# Designing a minibinder for a eukaryotic SCP domain-containing protein

Target sequence: MASTGKFHHRVNKSYGENLYAGSDSDKAVKTWYNEKNKYDYSRPGFSSATGHFTQLVWKSSKKIGIGMASSSGMTYVVANFYPAGNYISQFEENVS

Starting binder: VVVFFIEIDLEALRRHIERAEGRDRDREFRRFLRRLFPELQRALRSGPSPEDRERFVRAIARFVHIFALYYRKDGEGLEAFFRLFVGL

Predicted complex (target, then binder):
């Protein structure tokens, strides 16, 4: 895995991270984006149910690194965002 | 295990998506993809399986497509452009 971010929590705060593990790499980004359906624009903020979506579209993130690996029928897709998104109090201006 | 990796300039991608109109949109997307193409080719050389290459290309195409949908609400045809450039 090219990513230094872990499945458990951020150890290094220099970037944000979205992770996918499944059988279909095409669905990785769709799965992250579909969390948009749960995002409440009247209450901007972080939620574990919407965190992949808000990071994906975070306006202040300037670069994304996308990596993919396959092992034993599983496909892993990781996206690292620089600078990281999902900072408290910054959701309204970064997620529209 | 096979590892692919590519880095994408989101400011440039957003600029090409948000500024482009009509035929200029197609030209800007093609221009962006051409700048991305050498990096994609380098990433694909590390994964000789045609199936793994196709999977990676689809993930990247889906990202660009969804990013375009979000910022412009129209991003059709980007997967076709990726297929052209990676020889699928």
């Amino acid at each position: 895995m090219a990513s230094t971010g872990k499945f458990h929590h951020r150890v290094n705060k220099s970037y944000g991270e979205n992770l996918y593990a499944g059988s279909d790499s095409d669905k990785a980004v769709k799965t992250w984006y579909n969390e948009k359906n749960k995002y409440d624009y009247s209450r901007p903020g972080f939620s574990s149910a919407t965190g992949h979506f808000t990071q994906l579209v975070w306006k202040s993130s300037k670069k994304i690194g996308i990596g993919m690996a396959s092992s034993s029928g599983m496909t892993y897709v990781v996206a690292n965002f620089y600078p990281a998104g999902n900072y408290i109090s910054q959701f309204e201006e970064n997620v529209s | 295990v096979v590892v692919f990796f590519i880095e994408i300039d989101l400011e440039a991608l957003r600029r090409h998506i948000e500024r482009a109109e009509g035929r200029d949109r197609d030209r800007e997307f093609r221009r962006f993809l051409r700048r991305l193409f050498p990096e994609l080719q380098r990433a694909l050389r590390s994964g000789p399986s045609p199936e793994d290459r196709e999977r990676f290309v689809r993930a990247i195409a889906r990202f660009v497509h969804i990013f375009a949908l979000y910022y412009r609400k129209d991003g059709e045809g980007l997967e076709a452009f990726f297929r052209l450039f990676v020889g699928l």

Every structure and outcome here is a computed prediction, with nothing measured in a lab.

## V1S+E11A+I66T

Does this variant push affinity up or down from the current lead, which for now is the starting binder?

Prediction: Down, by a wide margin. On the binder's third helix, Ile66 lies against the target's Val29, Lys30 and Tyr33, and the smaller threonine loses Lys30. Ala11 trades packing against target Lys62 for a backbone hydrogen bond, while position 1 stays peripheral. Lost packing may contribute, but no edit is isolated.

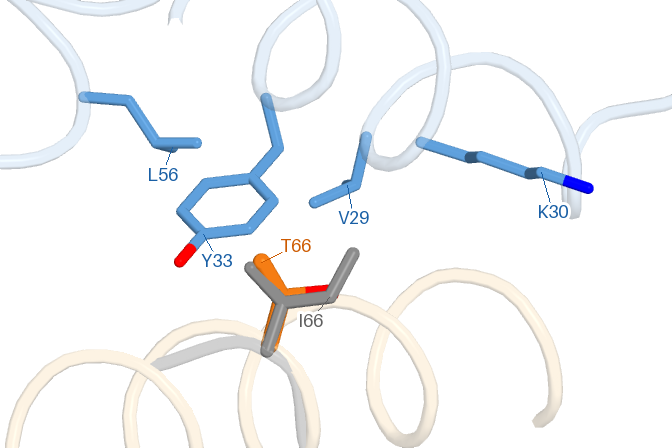
I66T near target Val29, Lys30 and Tyr33, with the old side chain gray, the new one orange and target residues blue. The close-ups each come from a single predicted structure, whose polar contacts are dashed; the text follows the consensus of the predictions, so the two can differ.

## F56W+R58H+Y71W

How does this variant compare with the current lead?

Prediction: It binds far worse. No reliable pose emerges, so the new contacts are unknown. In the lead's third helix, Phe56 rests on target Met68, while Arg58 and Tyr71 only graze the target. Tryptophan may be too bulky beside Met68.

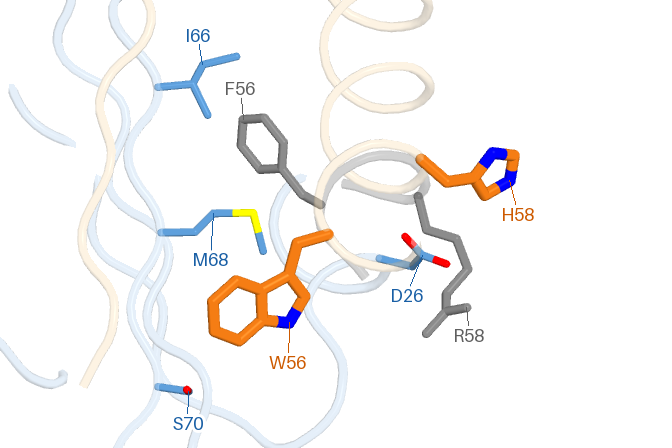
F56W and R58H near target Asp26, Ile66 and Met68.

## V1Q+F56M+Y70L

How would these edits change engagement with the target?

Prediction: They weaken it greatly, leaving no dependable pose. Binder Val1 is marginal, but Phe56 covers target Met68, and Tyr70 nestles against the target's Tyr33, Phe53, Val57 and Ser96, hydrogen-bonding to the Ser96 backbone. Leucine cannot make that side-chain bond, though its share of the loss is unknown.

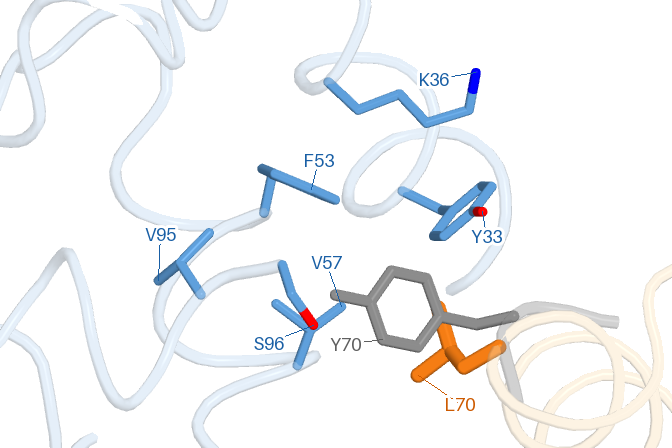
Y70L near target Tyr33, Phe53, Val57 and Ser96.

## I8T+A59R+Y70K

Would these edits leave binding unaffected?

Prediction: No, binding drops sharply, and the binder cannot be placed with confidence. Its Ile8 normally pairs with and leans on target Ile64, and Ala59 sits against target Ser25. A polar threonine and positive charges at 59 and 70 plausibly suit this largely hydrophobic surface poorly.

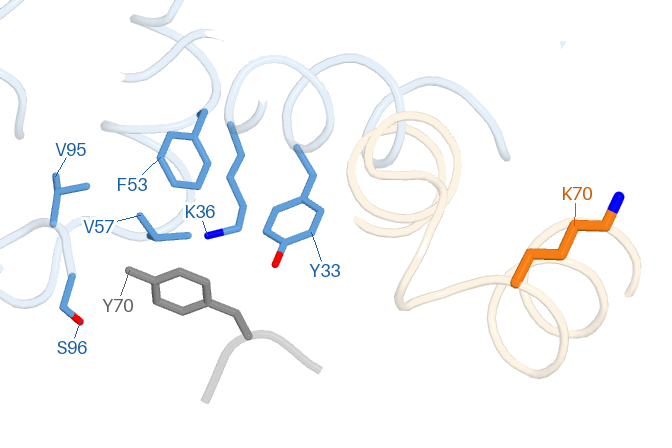
Y70K overlaid on the earlier design's pose, near target Tyr33, Phe53 and Val57.

## I8V+R14Y+F56Y

Might this variant bind more poorly?

Prediction: Yes, much more poorly, with no trustworthy pose. Valine shortens the binder side chain facing target Ile64, and Tyr56 brings a hydroxyl to the position beside target Met68. On the binder's first helix, Arg14 hydrogen-bonds to the target backbone at Lys59 and Ser61, an arrangement tyrosine is unlikely to reproduce.

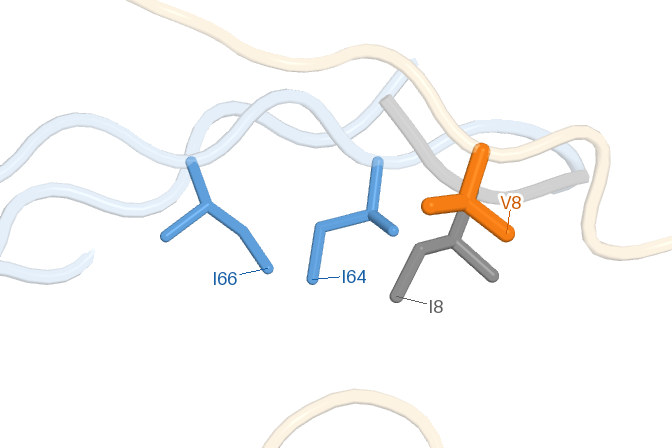
I8V near target Ile64 and Ile66.

## V2Q+I6F+I8Y

Does this variant outperform the current lead?

Prediction: No, it falls far short, and its placement is uncertain. Binder Val2 merely skims the target, but Ile6 and Ile8 pair backbone to backbone with the target's Ile66 and Ile64. Aromatic rings at both positions may crowd the strands apart.

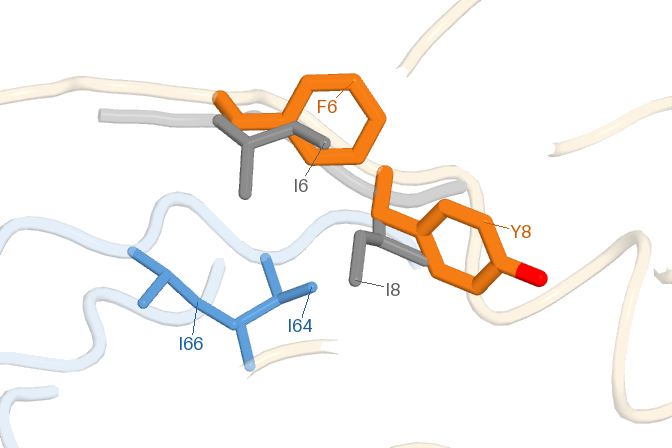
I8Y and I6F near target Ile64 and Ile66.

## E7W+R62F+F63L

Do these edits raise or lower affinity?

Prediction: They lower it. Binder Trp7 gains packing along the target strand from Lys63 to Gly65. However, Phe62 forfeits arginine's salt bridge to target Asp26, and Leu63 keeps the target's Val29 and Ile64 but misses its Leu56 and Ile66. Contacts with target Ser25 also go. The losses along the binder helix seem to outweigh the strand's gains.

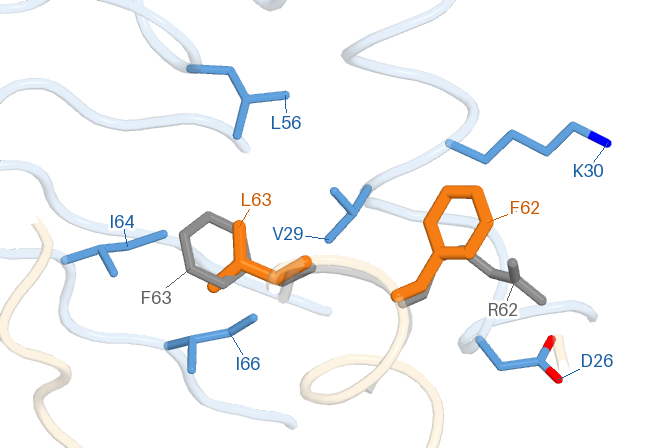
F63L and R62F near target Asp26, Val29, Leu56, Ile64 and Ile66.

## E7Q+R55K+F63N

How does this variant's binding compare with the current lead's?

Prediction: It is far worse, and no credible pose is found. Binder Glu7 hardly meets the target, and lysine keeps the charge of Arg55, which lies on target Met68. The likeliest cause is therefore Asn63, a small polar residue where phenylalanine bridges the target's Val29, Leu56, Ile64 and Ile66.

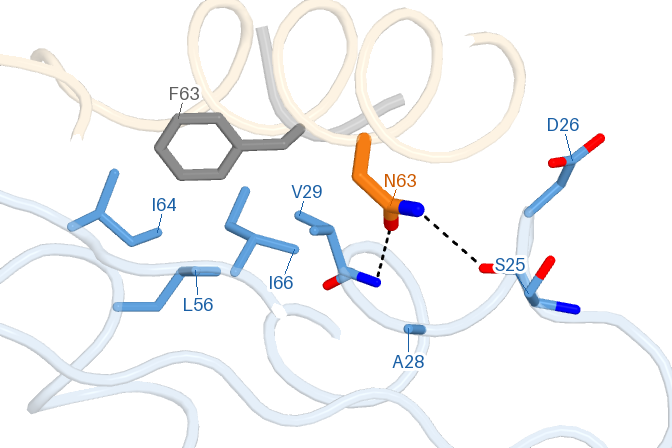
F63N near target Val29, Leu56, Ile64 and Ile66.

## V1S+A59L+R62S

What do these edits do to engagement?

Prediction: They strengthen it. Where binder Ala59 reaches only target Ser25, leucine also meets the target's Ile66, Met68 and Val77, apparently filling spare hydrophobic space. Ser62 still touches target Asp26 without the salt bridge, Ser1 remains peripheral, and binder Leu10 picks up target Phe81. Leu59 is the most plausible source of the gain, though it is not tested alone. This variant becomes the current lead.

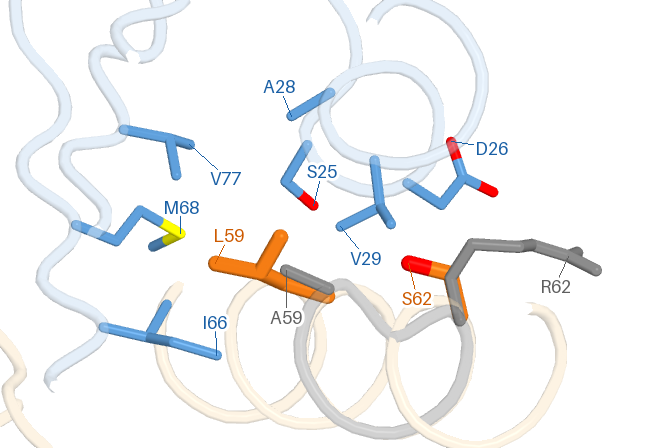
A59L and R62S near target Ser25, Asp26, Ile66, Met68 and Val77.

## I6A+I8L+F67S

Is binding unchanged by these edits?

Prediction: No, it falls steeply. The pose shifts, and binder positions 6 and 8 no longer hold the target strand. Ser67 gives up phenylalanine's contact with target Leu56 and only brushes Met68. Although the strand pairs through its backbone, the branched isoleucines may help keep it in shape.

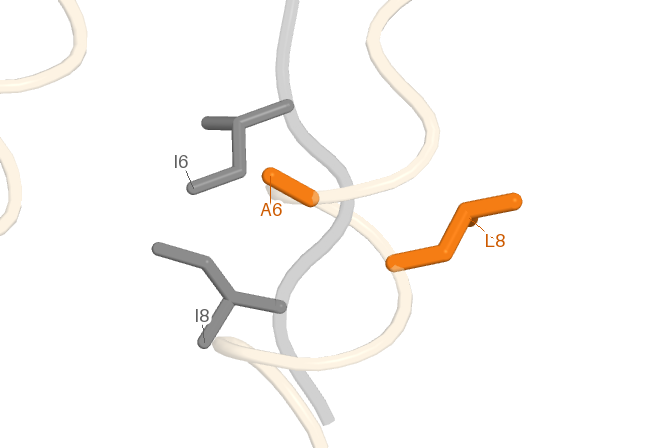
I8L and I6A, with the earlier binder overlaid on the variant's pose and no target residue close enough to draw.

## D9S+F37V+Y70E

Should we expect poorer binding from this variant?

Prediction: No, binding is similar, and the lead stays. Binder Glu70 hydrogen-bonds to target Tyr33 and keeps Val57, perhaps offsetting the loss of tyrosine's wider contacts. Position 9 still grazes target Lys62, position 37 has no lasting target contact, and binder Ile8 loses its packing on target Ile64. A ring at 70 thus appears dispensable in this setting.

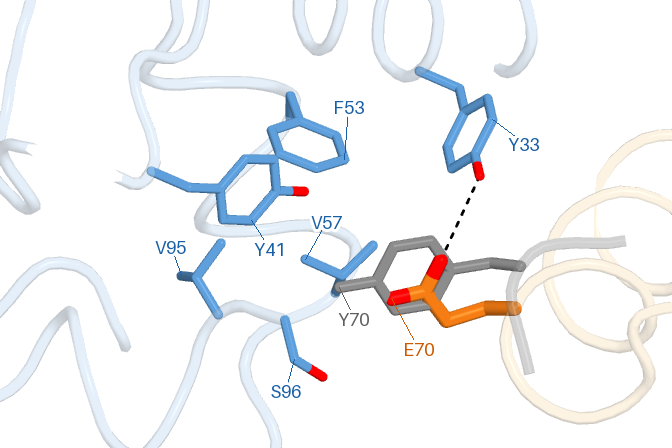
Y70E near target Tyr33, Phe53 and Val57.

## D9W+L10Q+R55S

Is this variant an improvement on the current lead?

Prediction: No, it is much worse. The binder adopts another pose, in which none of the edited residues keeps hold of the target. In the lead, Leu10 lies across the target's Ser61 to Ile64 and Phe81, and Arg55 covers target Met68. Polar glutamine may remove a hydrophobic anchor, though Trp9 and Ser55 could also contribute.

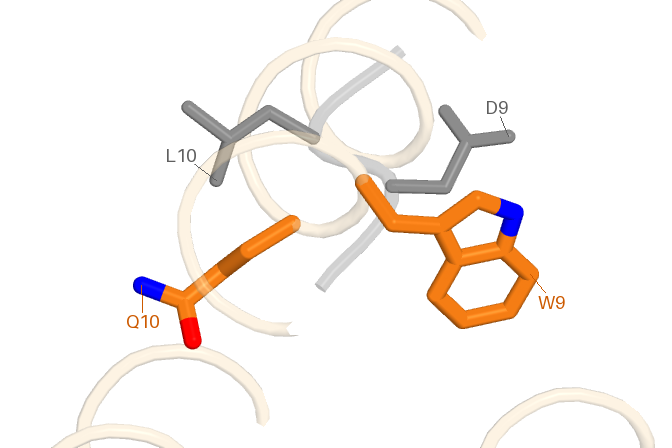
L10Q and D9W, with the earlier binder overlaid on the variant's pose and no target residue within drawing range.

## D24G+R55A+V64A

Which way do these edits move affinity?

Prediction: Down. The contacts do not explain it: binder Ala55 keeps both the backbone hydrogen bond to target Ser25 and the packing on Met68, and positions 24 and 64 have no stable target contact before or after. Glycine in a helix, or the smaller Ala64, might loosen the binder's own fold.

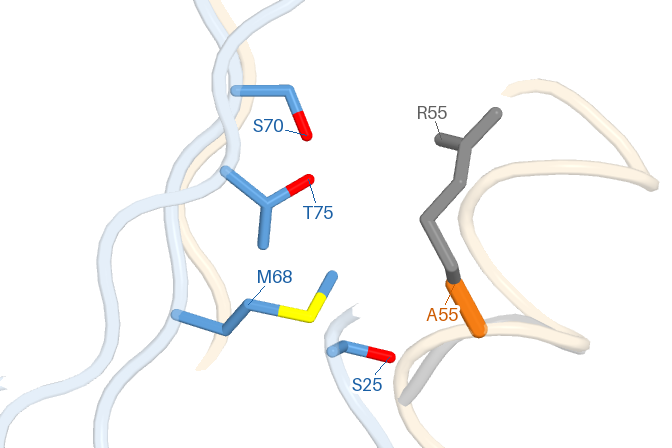
R55A near target Ser25 and Met68.

## S1Q+I66T+L69T

How does this variant measure up to the current lead?

Prediction: It binds comparably, so the lead is kept. Binder Thr66 again holds the target's Val29 and Tyr33 while losing Lys30, and binder Ser62 gains a hydrogen bond to the backbone of target Asp26. Gln1 and Thr69 make no persistent target contact. Since I66T is tolerated here, the first variant's large drop may reflect its other edits or its different background.

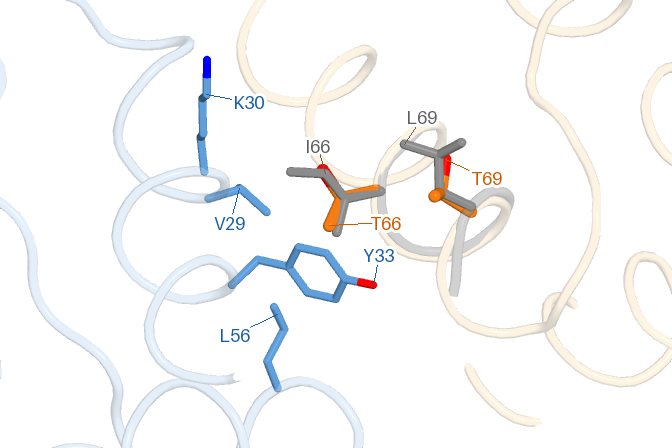
I66T and L69T near target Val29, Lys30 and Tyr33.

## F4N+D52N+S62A

How do these edits affect engagement?

Prediction: They weaken it. The binder docks differently, with none of these positions in sustained contact. In the lead, Phe4 pairs with and rests on target Met68, Ser62 touches target Asp26, and Asp52 is marginal. Asparagine is polar and a poor strand former, so it may undo the pairing.

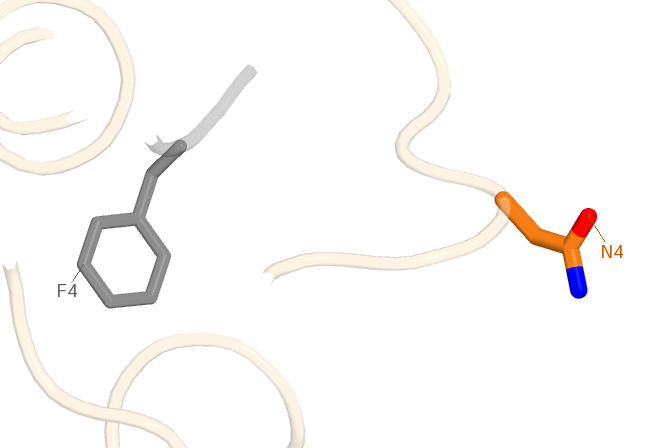
F4N, with the earlier binder overlaid on the variant's pose and no target residue near enough to show.

## V3W+D9Y+I66K

Would binding stay the same with these edits?

Prediction: No, it drops greatly, with no convincing pose. Binder Val3 and Asp9 sit at the interface's fringe, whereas Ile66 lies on the target helix. Lysine there would put a positive charge beside the target's hydrophobic Val29 and positive Lys30, although the new aromatic residues could also interfere.

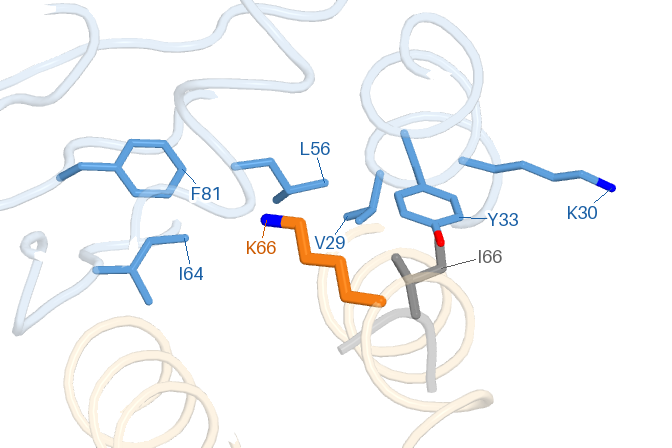
I66K overlaid on the earlier design's pose, near target Val29, Lys30 and Tyr33.

## V2K+F4L+R53A

Is this variant likely to bind less well?

Prediction: No, it binds better. Binder Leu4 keeps the backbone bond to target Met68 without phenylalanine's packing. Lys2 loses valine's backbone bond to target Ser70, but binder Ser1 and Asp52 now hydrogen-bond to that residue. Position 53 stays out of contact. A better-seated strand end may explain the gain, which cannot be assigned to one edit. This variant becomes the current lead.

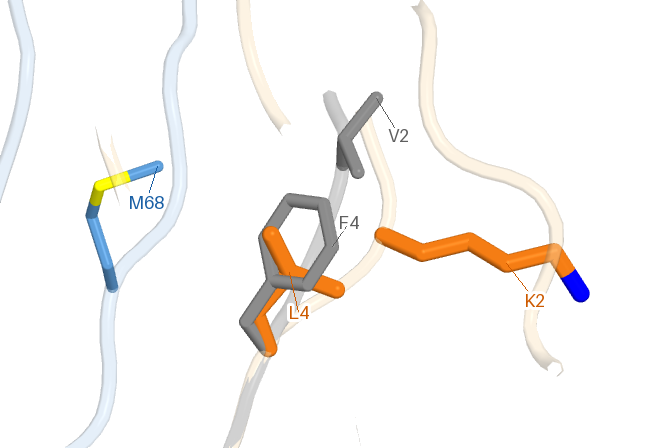
F4L and V2K near target Met68.

## L4Y+F5N+I66M

Does this variant beat the current lead?

Prediction: No, it underperforms. Binder Tyr4 restores packing on target Met68, but Asn5 loses phenylalanine's hold on the target's Gly65 and Ile66. Binder Met66 exchanges target Lys30 for Leu56, and binder Tyr70 slips off target Lys36. Losing the hydrophobic strand residue at 5 is a plausible cause.

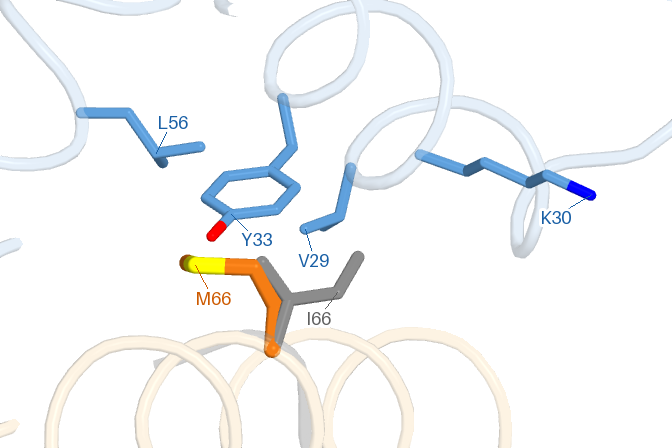
I66M near target Val29, Lys30, Tyr33 and Leu56.

## What the predictions favor

The best design overall carries V1S+A59L+R62S and V2K+F4L+R53A, and is predicted to bind better than the starting binder, with a confidently modelled interface.

Final binder: SKVLFIEIDLEALRRHIERAEGRDRDREFRRFLRRLFPELQRALRSGPSPEDAERFVRLIASFVHIFALYYRKDGEGLEAFFRLFVGL

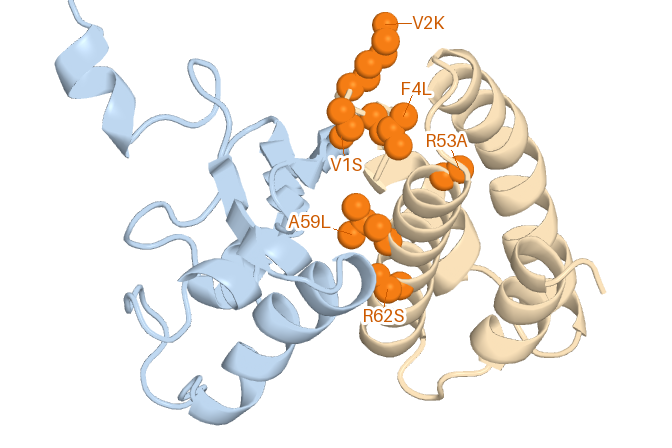
The final complex, with the target pale blue, the binder pale orange and side chains that differ from the start as orange spheres.

The predictions favor a binder strand paired with the target's Ile64, Ile66 and Met68, with hydrophobic side chains along it: leucine at 4, phenylalanine at 5, and isoleucine at 6 and 8. Just beyond it, Leu10 packs toward target Phe81, and Arg14 hydrogen-bonds to the target loop around Lys59.

On the binder's third helix, they favor Phe56 against target Met68, Leu59 reaching target Val77, and Phe63 spanning the target's Val29, Leu56, Ile64 and Ile66. Other positions look more forgiving. Serine serves at 62 without a salt bridge, and threonine at 66 and glutamate at 70 each appear in a variant that matches the lead of the time.

The edits to avoid are polar residues at binder positions 4, 5, 8, 10 and 63, aromatic rings at 6 and 8, and positive charges at 59, 66 and 70. Each appears only alongside other edits, so these cautions are inferences from the predicted outcomes.